# Designing a minibinder against a mycobacterial phosphohydrolase

A tryptophan at the very end of the target chain marked one edge of this binding site, which continued across loops and helices bearing hydrophobic side chains and several arginines. The target was a phosphohydrolase from Mycobacteriaceae, and the binder was a 66-residue miniprotein that met it with an N-terminal loop and two helices. All structures and changes in binding described here came from a computational model that assessed predicted interfaces, and none was measured.

Target sequence: MTQLIDAHAVTDDVLARFHEFLGPDAQRYRNHVYRCLNYQRILLQLNVIPDDVALAWALHDIGVWTTGWDYIEPSLQYVDELASAYGVDNVERARQMVEWHHKLRPCEDRWTETFRVADRIDVSRGLIRSGVPRTDITQVVQAFPYLGFQALLVRTAASWTLKHPLHPMPMLRW

Starting binder: SIFDNPGNLSEEQRRLLREFFREIGIFIAIGLSEVIEDEESSEEDVEFILAFAKTIKRHYRRIFER

Co-folded model of the target and the binder:
Amino acid sequence: MTQLIDAHAVTDDVLARFHEFLGPDAQRYRNHVYRCLNYQRILLQLNVIPDDVALAWALHDIGVWTTGWDYIEPSLQYVDELASAYGVDNVERARQMVEWHHKLRPCEDRWTETFRVADRIDVSRGLIRSGVPRTDITQVVQAFPYLGFQALLVRTAASWTLKHPLHPMPMLRW
Amino acid sequence: SIFDNPGNLSEEQRRLLREFFREIGIFIAIGLSEVIEDEESSEEDVEFILAFAKTIKRHYRRIFER
Repeated sequence: MTQLIDAHAVTDDVLARFHEFLGPDAQRYRNHVYRCLNYQRILLQLNVIPDDVALAWALHDIGVWTTGWDYIEPSLQYVDELASAYGVDNVERARQMVEWHHKLRPCEDRWTETFRVADRIDVSRGLIRSGVPRTDITQVVQAFPYLGFQALLVRTAASWTLKHPLHPMPMLRW
Repeated sequence: SIFDNPGNLSEEQRRLLREFFREIGIFIAIGLSEVIEDEESSEEDVEFILAFAKTIKRHYRRIFER
């Protein structure tokens, strides 16, 4: 049995800071964060997550709730503002993970690439597995149910695209 | 953005975009399935998702059918 990370002090404290922005979405976003966090640590073959990685996961999509669908830059700003509050020394790694998680190109850095891949596993509801065993995905999802997260994302994308049909996925970069 | 200059894509960029369009198809299918089951969703939500899919299809055509 793979031992799941089901709590991290940095991650949960950051999510609490944004509770009013997250509103009714707080639990579904937390579950997404913890699913991804576990996929990444499985890919890295680790049992613990460093504080900079935990900070990055908590913040990676937070801009969706504070600003909107073009959320990478707002999320990066929060990394810069909050890193010192949590004693995160490796701010650059946290920034890189958030910045790259929607880039189409793979990254040579293990931390950044597994971060990027973990998010894609989760957005696809595990149809894209990228080396995480199906049994591990099932275990992670049992601990952290989806709670309609993909419905939230597609509705947000659709609303944005009605207003910005030339740029439907503004967070995607080379 | 990745959609701004479709005529200037490298072979690697075109391969990555094909991968992306497969992934966004999965994203749309899964999201639509959850919206259909969501009691808080409306038929208008479904219409918006279908319009989003059509917009994605237009971008695909501009890149790969030209």

Each trial made one or two substitutions in the parent, meaning the best design up to that point. Substituted residues always belonged to the binder.

## Trial 1: Phe52→Val

Phe52, in the second helix, lay against the target's Val154, Ala157, Ala158, Thr161 and Met169. With valine there, predicted affinity decreased sharply, and the parent was kept. Val52 reached only Ala158 and Thr161, suggesting that a short, branched side chain could not fill this largely nonpolar hollow.

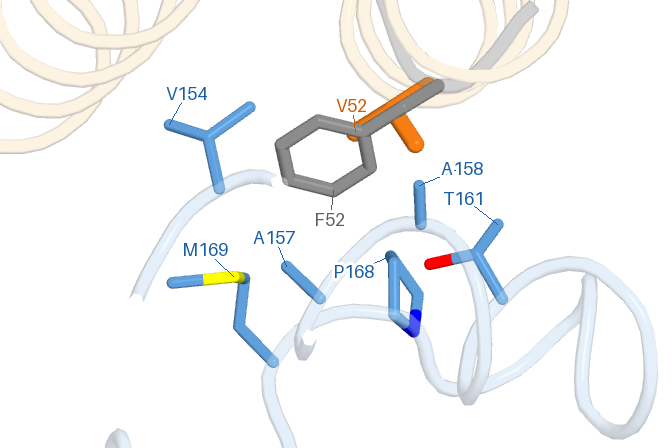
Phe52→Val near target Val154, Ala157, Ala158, Thr161 and Met169, with the old side chain gray, the new one orange and target residues blue. Here and below, any dashes link polar atoms that lie close in one sampled model; the description keeps to bonds found in a majority of the models.

## Trial 2: Ile24→Trp

Ile24, in the first helix, touched the target's Met169. Tryptophan made a much poorer predicted binder and was dropped. It reached Leu172 as well as Met169, but the binder's Phe52 lost Met169, so the large indole probably crowded the surrounding packing.

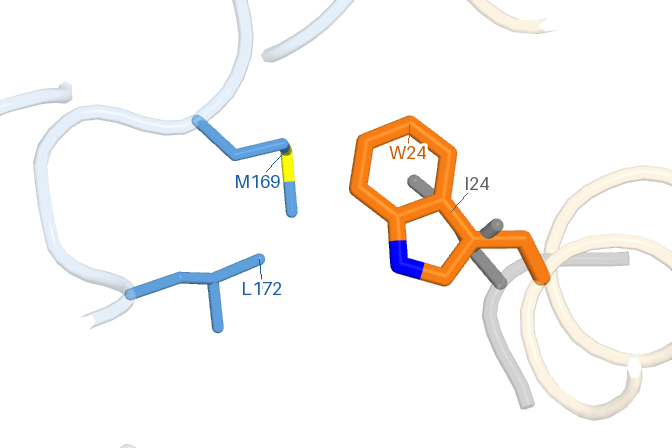
Ile24→Trp beside target Met169 and Leu172.

## Trial 3: Leu16→Val and Phe52→Met

Leu16, in the first helix, met the target's Leu104, Arg105 and Trp174, while Phe52 occupied its hollow. The modelled interaction became far weaker, and the pair was discarded. The variant could not be placed reliably on the target, leaving no trustworthy contacts and no way to divide the blame.

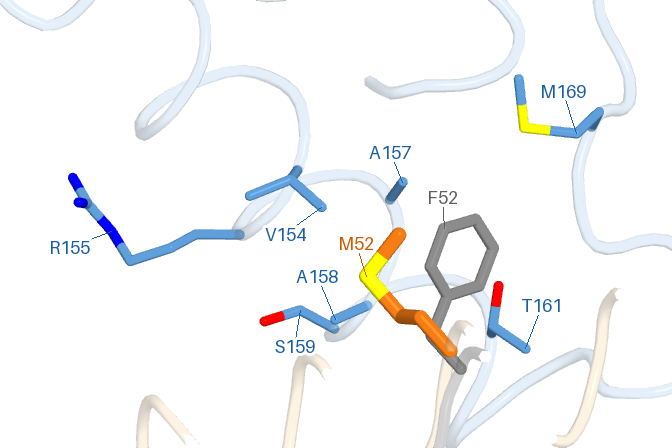
Phe52→Met, with the variant laid onto the parent's pose, near target Val154, Ala157, Ala158, Thr161 and Met169.

## Trial 4: Glu23→Asp

Glu23, in the first helix, formed a salt bridge with the target's Arg120 and leaned on Ile128. Shortening it was expected to hurt badly, so glutamate stayed. Asp23 held no consistent contact, and the binder's Ile26 lost Ile128. Shorter reach may have contributed, although this one model could not show that aspartate was always unable to bridge the gap.

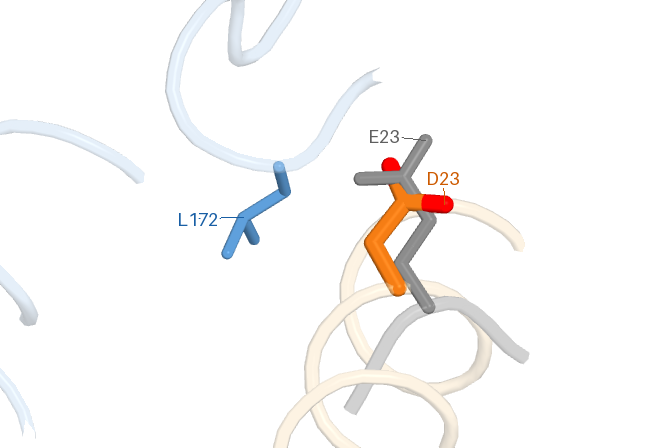
Glu23→Asp, with the parent laid onto the variant's pose and target Leu172 drawn.

## Trial 5: Leu16→Phe and Glu23→Leu

Leu16 sat by the target's Leu104, Arg105 and Trp174, and Glu23 by Arg120 and Ile128. Predicted affinity hardly moved, and the parent remained. Phe16 added Pro106, while Leu23 rested against Arg120, Val123, Ser124 and Ile128. The extra nonpolar contact may have offset the missing salt bridge.

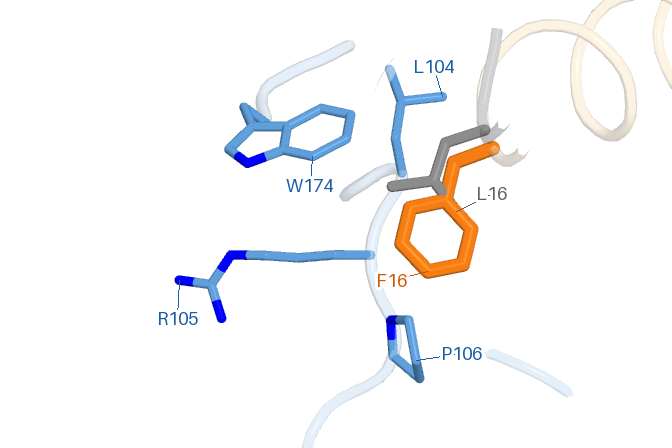
Leu16→Phe among target Leu104, Arg105, Pro106 and Trp174.

## Trial 6: Phe52→Ala

The parent's Phe52 spanned the target from Val154 to Met169. Alanine gave a far poorer predicted binder and was rejected. Like valine, it touched only Ala158 and Thr161, presumably leaving much of the hollow empty.

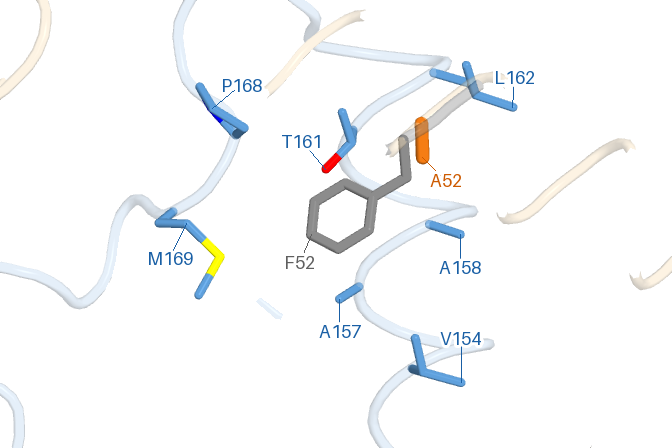
Phe52→Ala near target Val154, Ala157, Ala158, Thr161 and Met169.

## Trial 7: Ile2→Tyr and Phe27→Tyr

Ile2, in the N-terminal loop, nestled among the target's Leu104, Leu172, Arg173 and Trp174. Phe27, in the first helix, covered Val123, Leu153, Val154 and Ala157. The modelled interaction weakened, and neither tyrosine was kept.

Tyr2 retained its neighbours and added hydrogen bonds to the backbone of Leu104 and Arg173, whereas Tyr27 touched only Val123 and Ser124. Its hydroxyl may have suited the hydrophobic patch poorly, but the trial did not separate the substitutions.

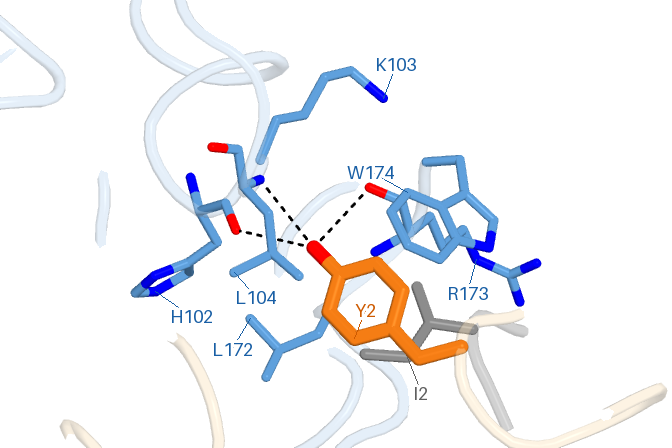
Ile2→Tyr among target Leu104, Leu172, Arg173 and Trp174.

## Trial 8: Phe52→Trp

Here the phenyl ring that lay on the target's Ala157, Ala158 and their neighbours became an indole. Predicted affinity fell steeply, and Phe52 stayed. No dependable pose emerged, so overcrowding was only a plausible explanation. Both smaller and larger side chains had now fared badly here.

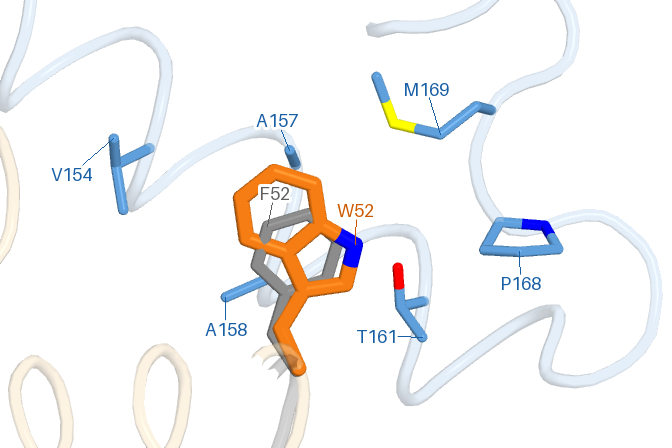
Phe52→Trp near target Val154, Ala157, Ala158, Thr161 and Met169.

## Trial 9: Ile2→Pro

Ile2 rested against the target's Leu104, Leu172, Arg173 and Trp174. Proline increased predicted affinity, and this variant became the parent. Pro2 touched the same residues, while elsewhere the binder's Phe20 gained Met169 and Leu16 lost Trp174. These shifts explained little, but proline restricts its backbone and may have steadied the loop while preserving a nonpolar surface.

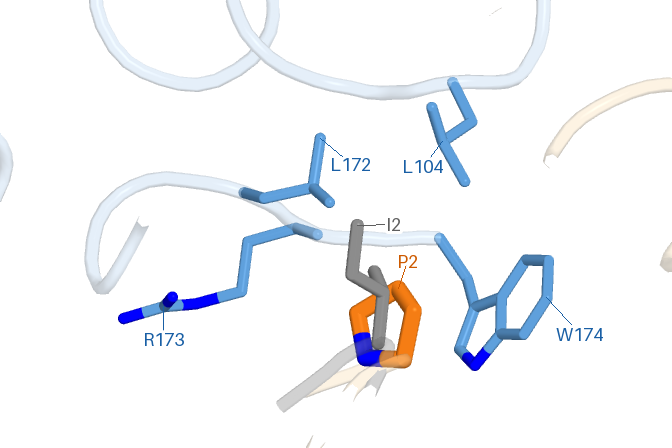
Ile2→Pro among target Leu104, Leu172, Arg173 and Trp174.

## Trial 10: Phe27→Lys and Ile28→Phe

Phe27 contacted the target's Val123, Leu153, Val154 and Ala157, and the adjacent Ile28 only grazed Val154. Together the substitutions were expected to hurt and were dropped. Phe28 settled against Val154, but Lys27 kept only Val123. A charge beside this nonpolar patch was a possible cause, as was the added bulk at position 28.

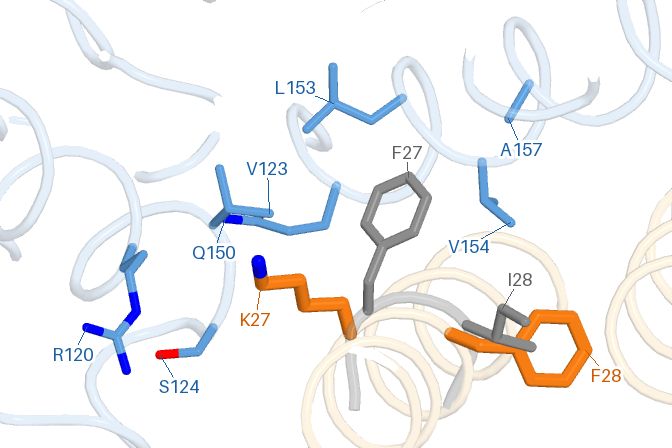
Phe27→Lys and Ile28→Phe near target Val123, Leu153, Val154 and Ala157.

## Trial 11: Pro2→Asn and Leu17→Tyr

Pro2 and the first helix's Leu17 both touched the target's Leu104 and Trp174, with Pro2 also reaching Leu172 and Arg173. The variant was a poorer predicted binder, so the parent stood. Asn2 gained a hydrogen bond to Trp174 but lost Leu172, and Tyr17 kept leucine's partners. Giving up proline's rigidity could have mattered, though the tyrosine could also have been responsible.

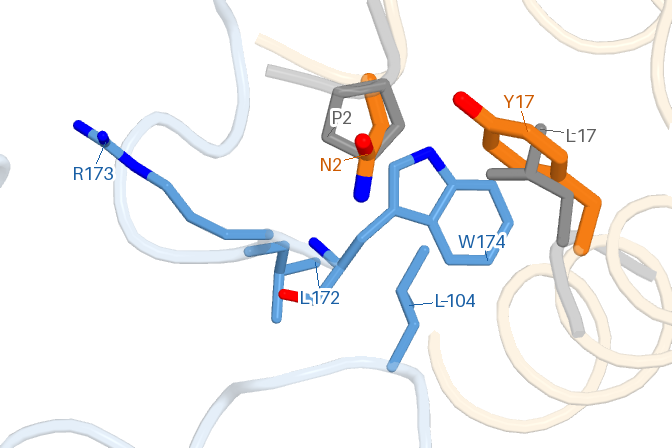
Pro2→Asn and Leu17→Tyr near target Leu104, Leu172, Arg173 and Trp174.

## Trial 12: Glu23→Asp and Phe27→Ala

Glu23 paired with the target's Arg120 and touched Ile128, while Phe27 covered the patch around Val154. The modelled interaction was essentially unchanged, and the pair was not adopted.

This time Asp23 kept both the salt bridge and Ile128. Ala27 merely brushed Val123, and the binder's Ser41 and Asp45 gained polar links to Arg155. Removing the ring may have let the binder settle differently. The contrast with trial 4 suggested that aspartate's effect depended on context, and the ring at position 27 appeared dispensable in this combination.

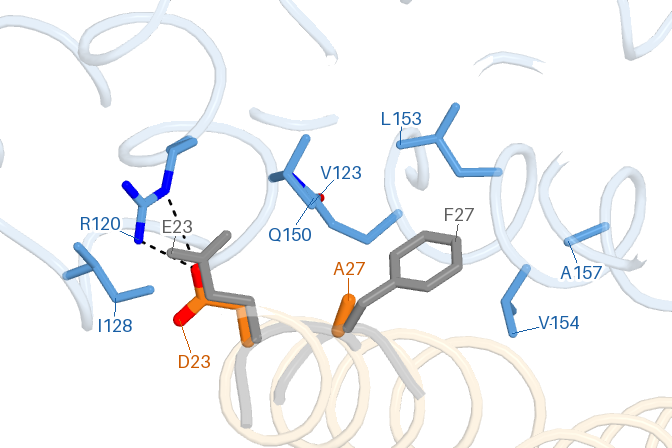
Glu23→Asp and Phe27→Ala near target Arg120, Val123, Ile128, Leu153 and Val154.

## Trial 13: Thr55→Ile

Thr55, in the second helix, touched the target's Thr161 and Pro165. Isoleucine left predicted affinity about level and was not retained. It met the same residues, suggesting that branched shape mattered more here than the hydroxyl.

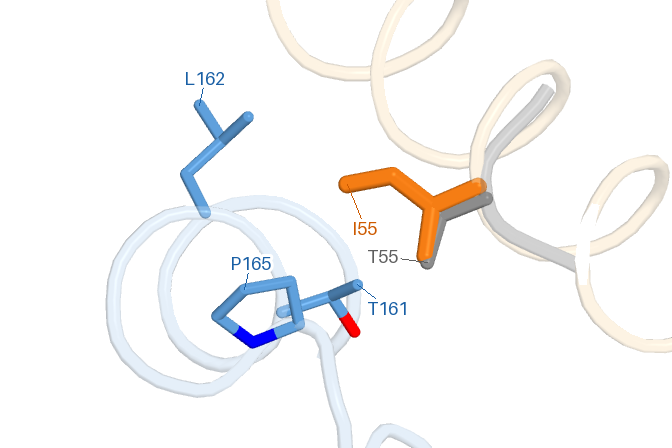
Thr55→Ile beside target Thr161, Leu162 and Pro165.

## Trial 14: Ile24→Phe

Ile24 had the target's Met169 as its partner. With phenylalanine the modelled interaction grew weaker, so isoleucine stayed. Phe24 still touched Met169, but the binder's Phe20 no longer did, and Phe27 lost Ala157. As with tryptophan, an aromatic ring seemed to disturb its neighbours.

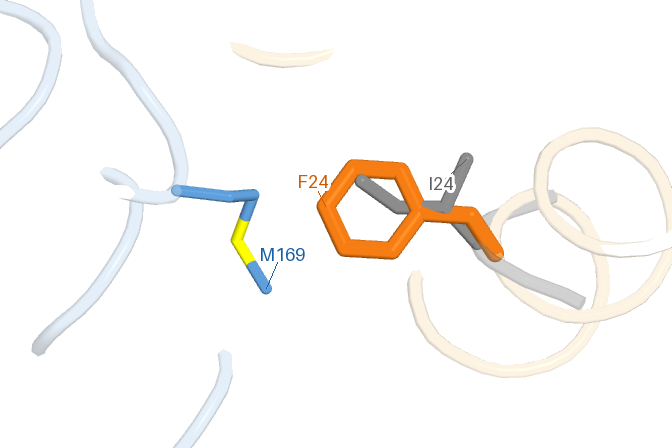
Ile24→Phe beside target Met169.

## Trial 15: Asp4→Thr

Asp4, in the N-terminal loop, made only marginal contact with the target's His167 in the parent's model. Threonine was expected neither to help nor to hurt, and the parent continued. Thr4 lay against His167, which suggested little need for a negative charge at this edge.

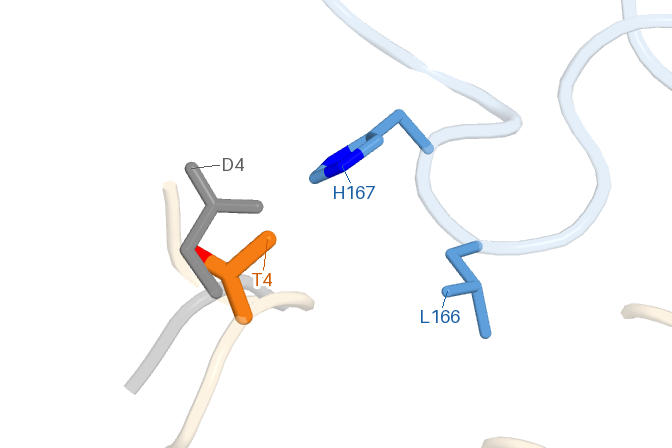
Asp4→Thr beside target Leu166 and His167.

## Trial 16: Asp45→Ser

Asp45, in the second helix, lay against the target's Arg155. Serine gave a comparable predicted binder and was not carried forward. It scarcely reached the arginine, whose salt bridge with the binder's Asp38 may have made Asp45 expendable.

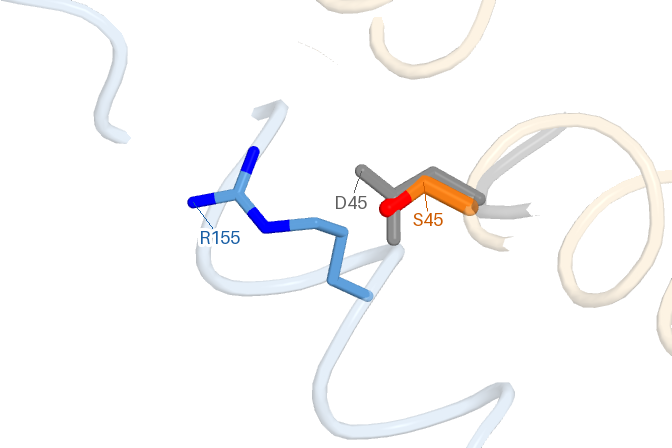
Asp45→Ser beside target Arg155.

## Trial 17: Leu9→Tyr and Phe48→Leu

Leu9, in the N-terminal loop, touched the target's Trp174, and Phe48, in the second helix, touched Leu162. Predicted affinity increased, and both substitutions entered the parent.

Tyr9 offered Trp174 an aromatic partner, while Leu48 kept Leu162 and added Ala158 and Ser159. The smaller leucine may have fitted more closely against the target helix. Neither substitution was tested alone, so the gain belonged to the pair.

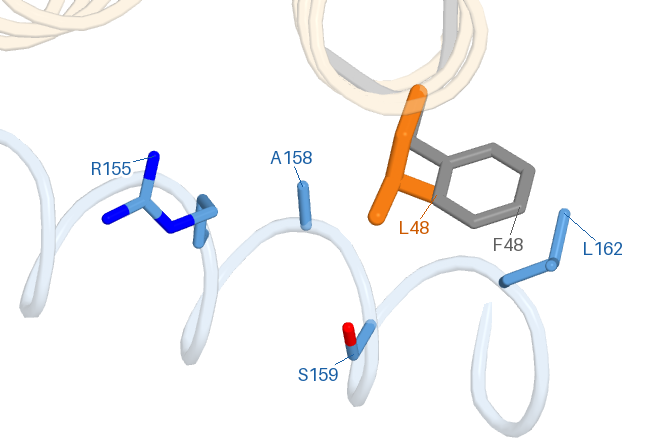
Phe48→Leu near target Arg155, Ala158, Ser159 and Leu162.

## Trial 18: Gln13→Glu and Thr55→Ile

Gln13, in the first helix, rested on the target's Trp174, and Thr55 on Thr161 and Pro165. The modelled interaction held steady, and the parent was kept. Glu13 added a salt bridge to Arg105, and Ile55 also reached Leu162. The ion pair may have brought little because charged groups must shed water to meet.

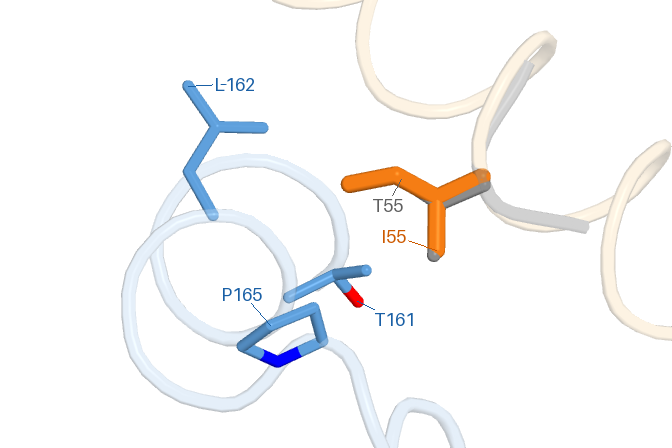
Thr55→Ile beside target Thr161, Leu162 and Pro165.

## Trial 19: Ile56→Leu

Ile56, in the second helix, contacted the target's Pro168. Leucine made no appreciable difference to predicted affinity and was not adopted. It also touched Pro168, so either aliphatic shape appeared to serve.

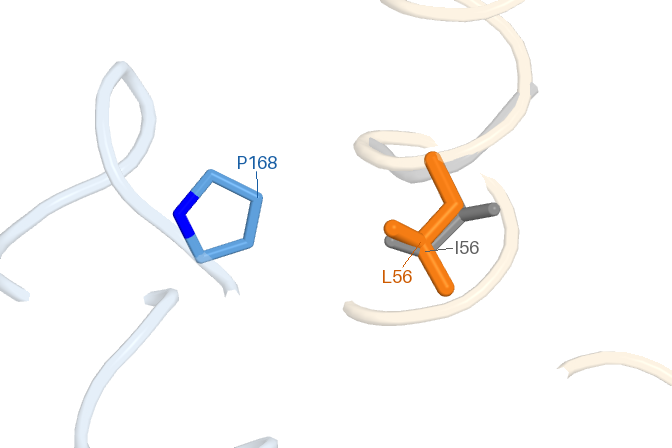
Ile56→Leu beside target Pro168.

## What this target wants from a binder

The best design came from trial 17 and carried Ile2→Pro, Leu9→Tyr and Phe48→Leu. It was a better predicted binder than the start, with a confidently modelled interface.

Final binder: SPFDNPGNYSEEQRRLLREFFREIGIFIAIGLSEVIEDEESSEEDVELILAFAKTIKRHYRRIFER

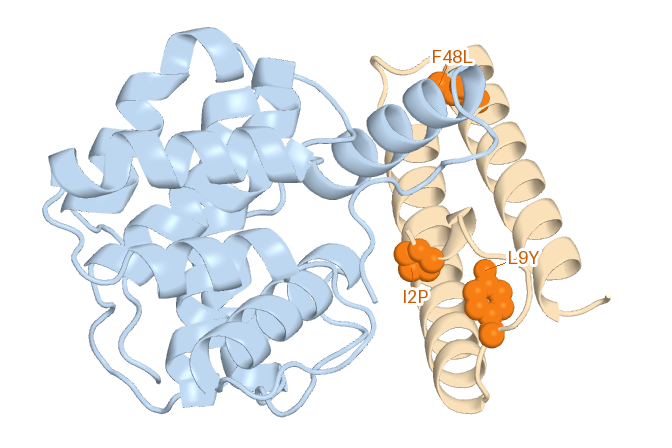
The whole final complex, with the target pale blue, the binder pale orange and the side chains that differ from the start as orange spheres.

The predictions favored a hydrophobic centre of carefully matched size. Phenylalanine suited binder position 52, over the target's Ala157, Ala158 and Thr161, and isoleucine suited position 24, against Met169. Around the target's Leu104 and Trp174, they favored proline at position 2. Tyrosine at 9 was favored together with leucine at 48, which faced Leu162.

The final model also paired the binder's Glu23, Glu34 and Asp38 with the target's Arg120, Arg125 and Arg155, respectively, although the last two acids were never varied. Positions 4, 45, 55 and 56 tolerated the modest changes tried.

The predictions argued against shrinking or enlarging Phe52 and against aromatic rings at position 24. More tentatively, they disfavored shortening Glu23 alone and putting a hydroxyl or charge at position 27. Added hydrogen bonds and salt bridges did not reliably raise predicted affinity, so side-chain fit appeared the better guide.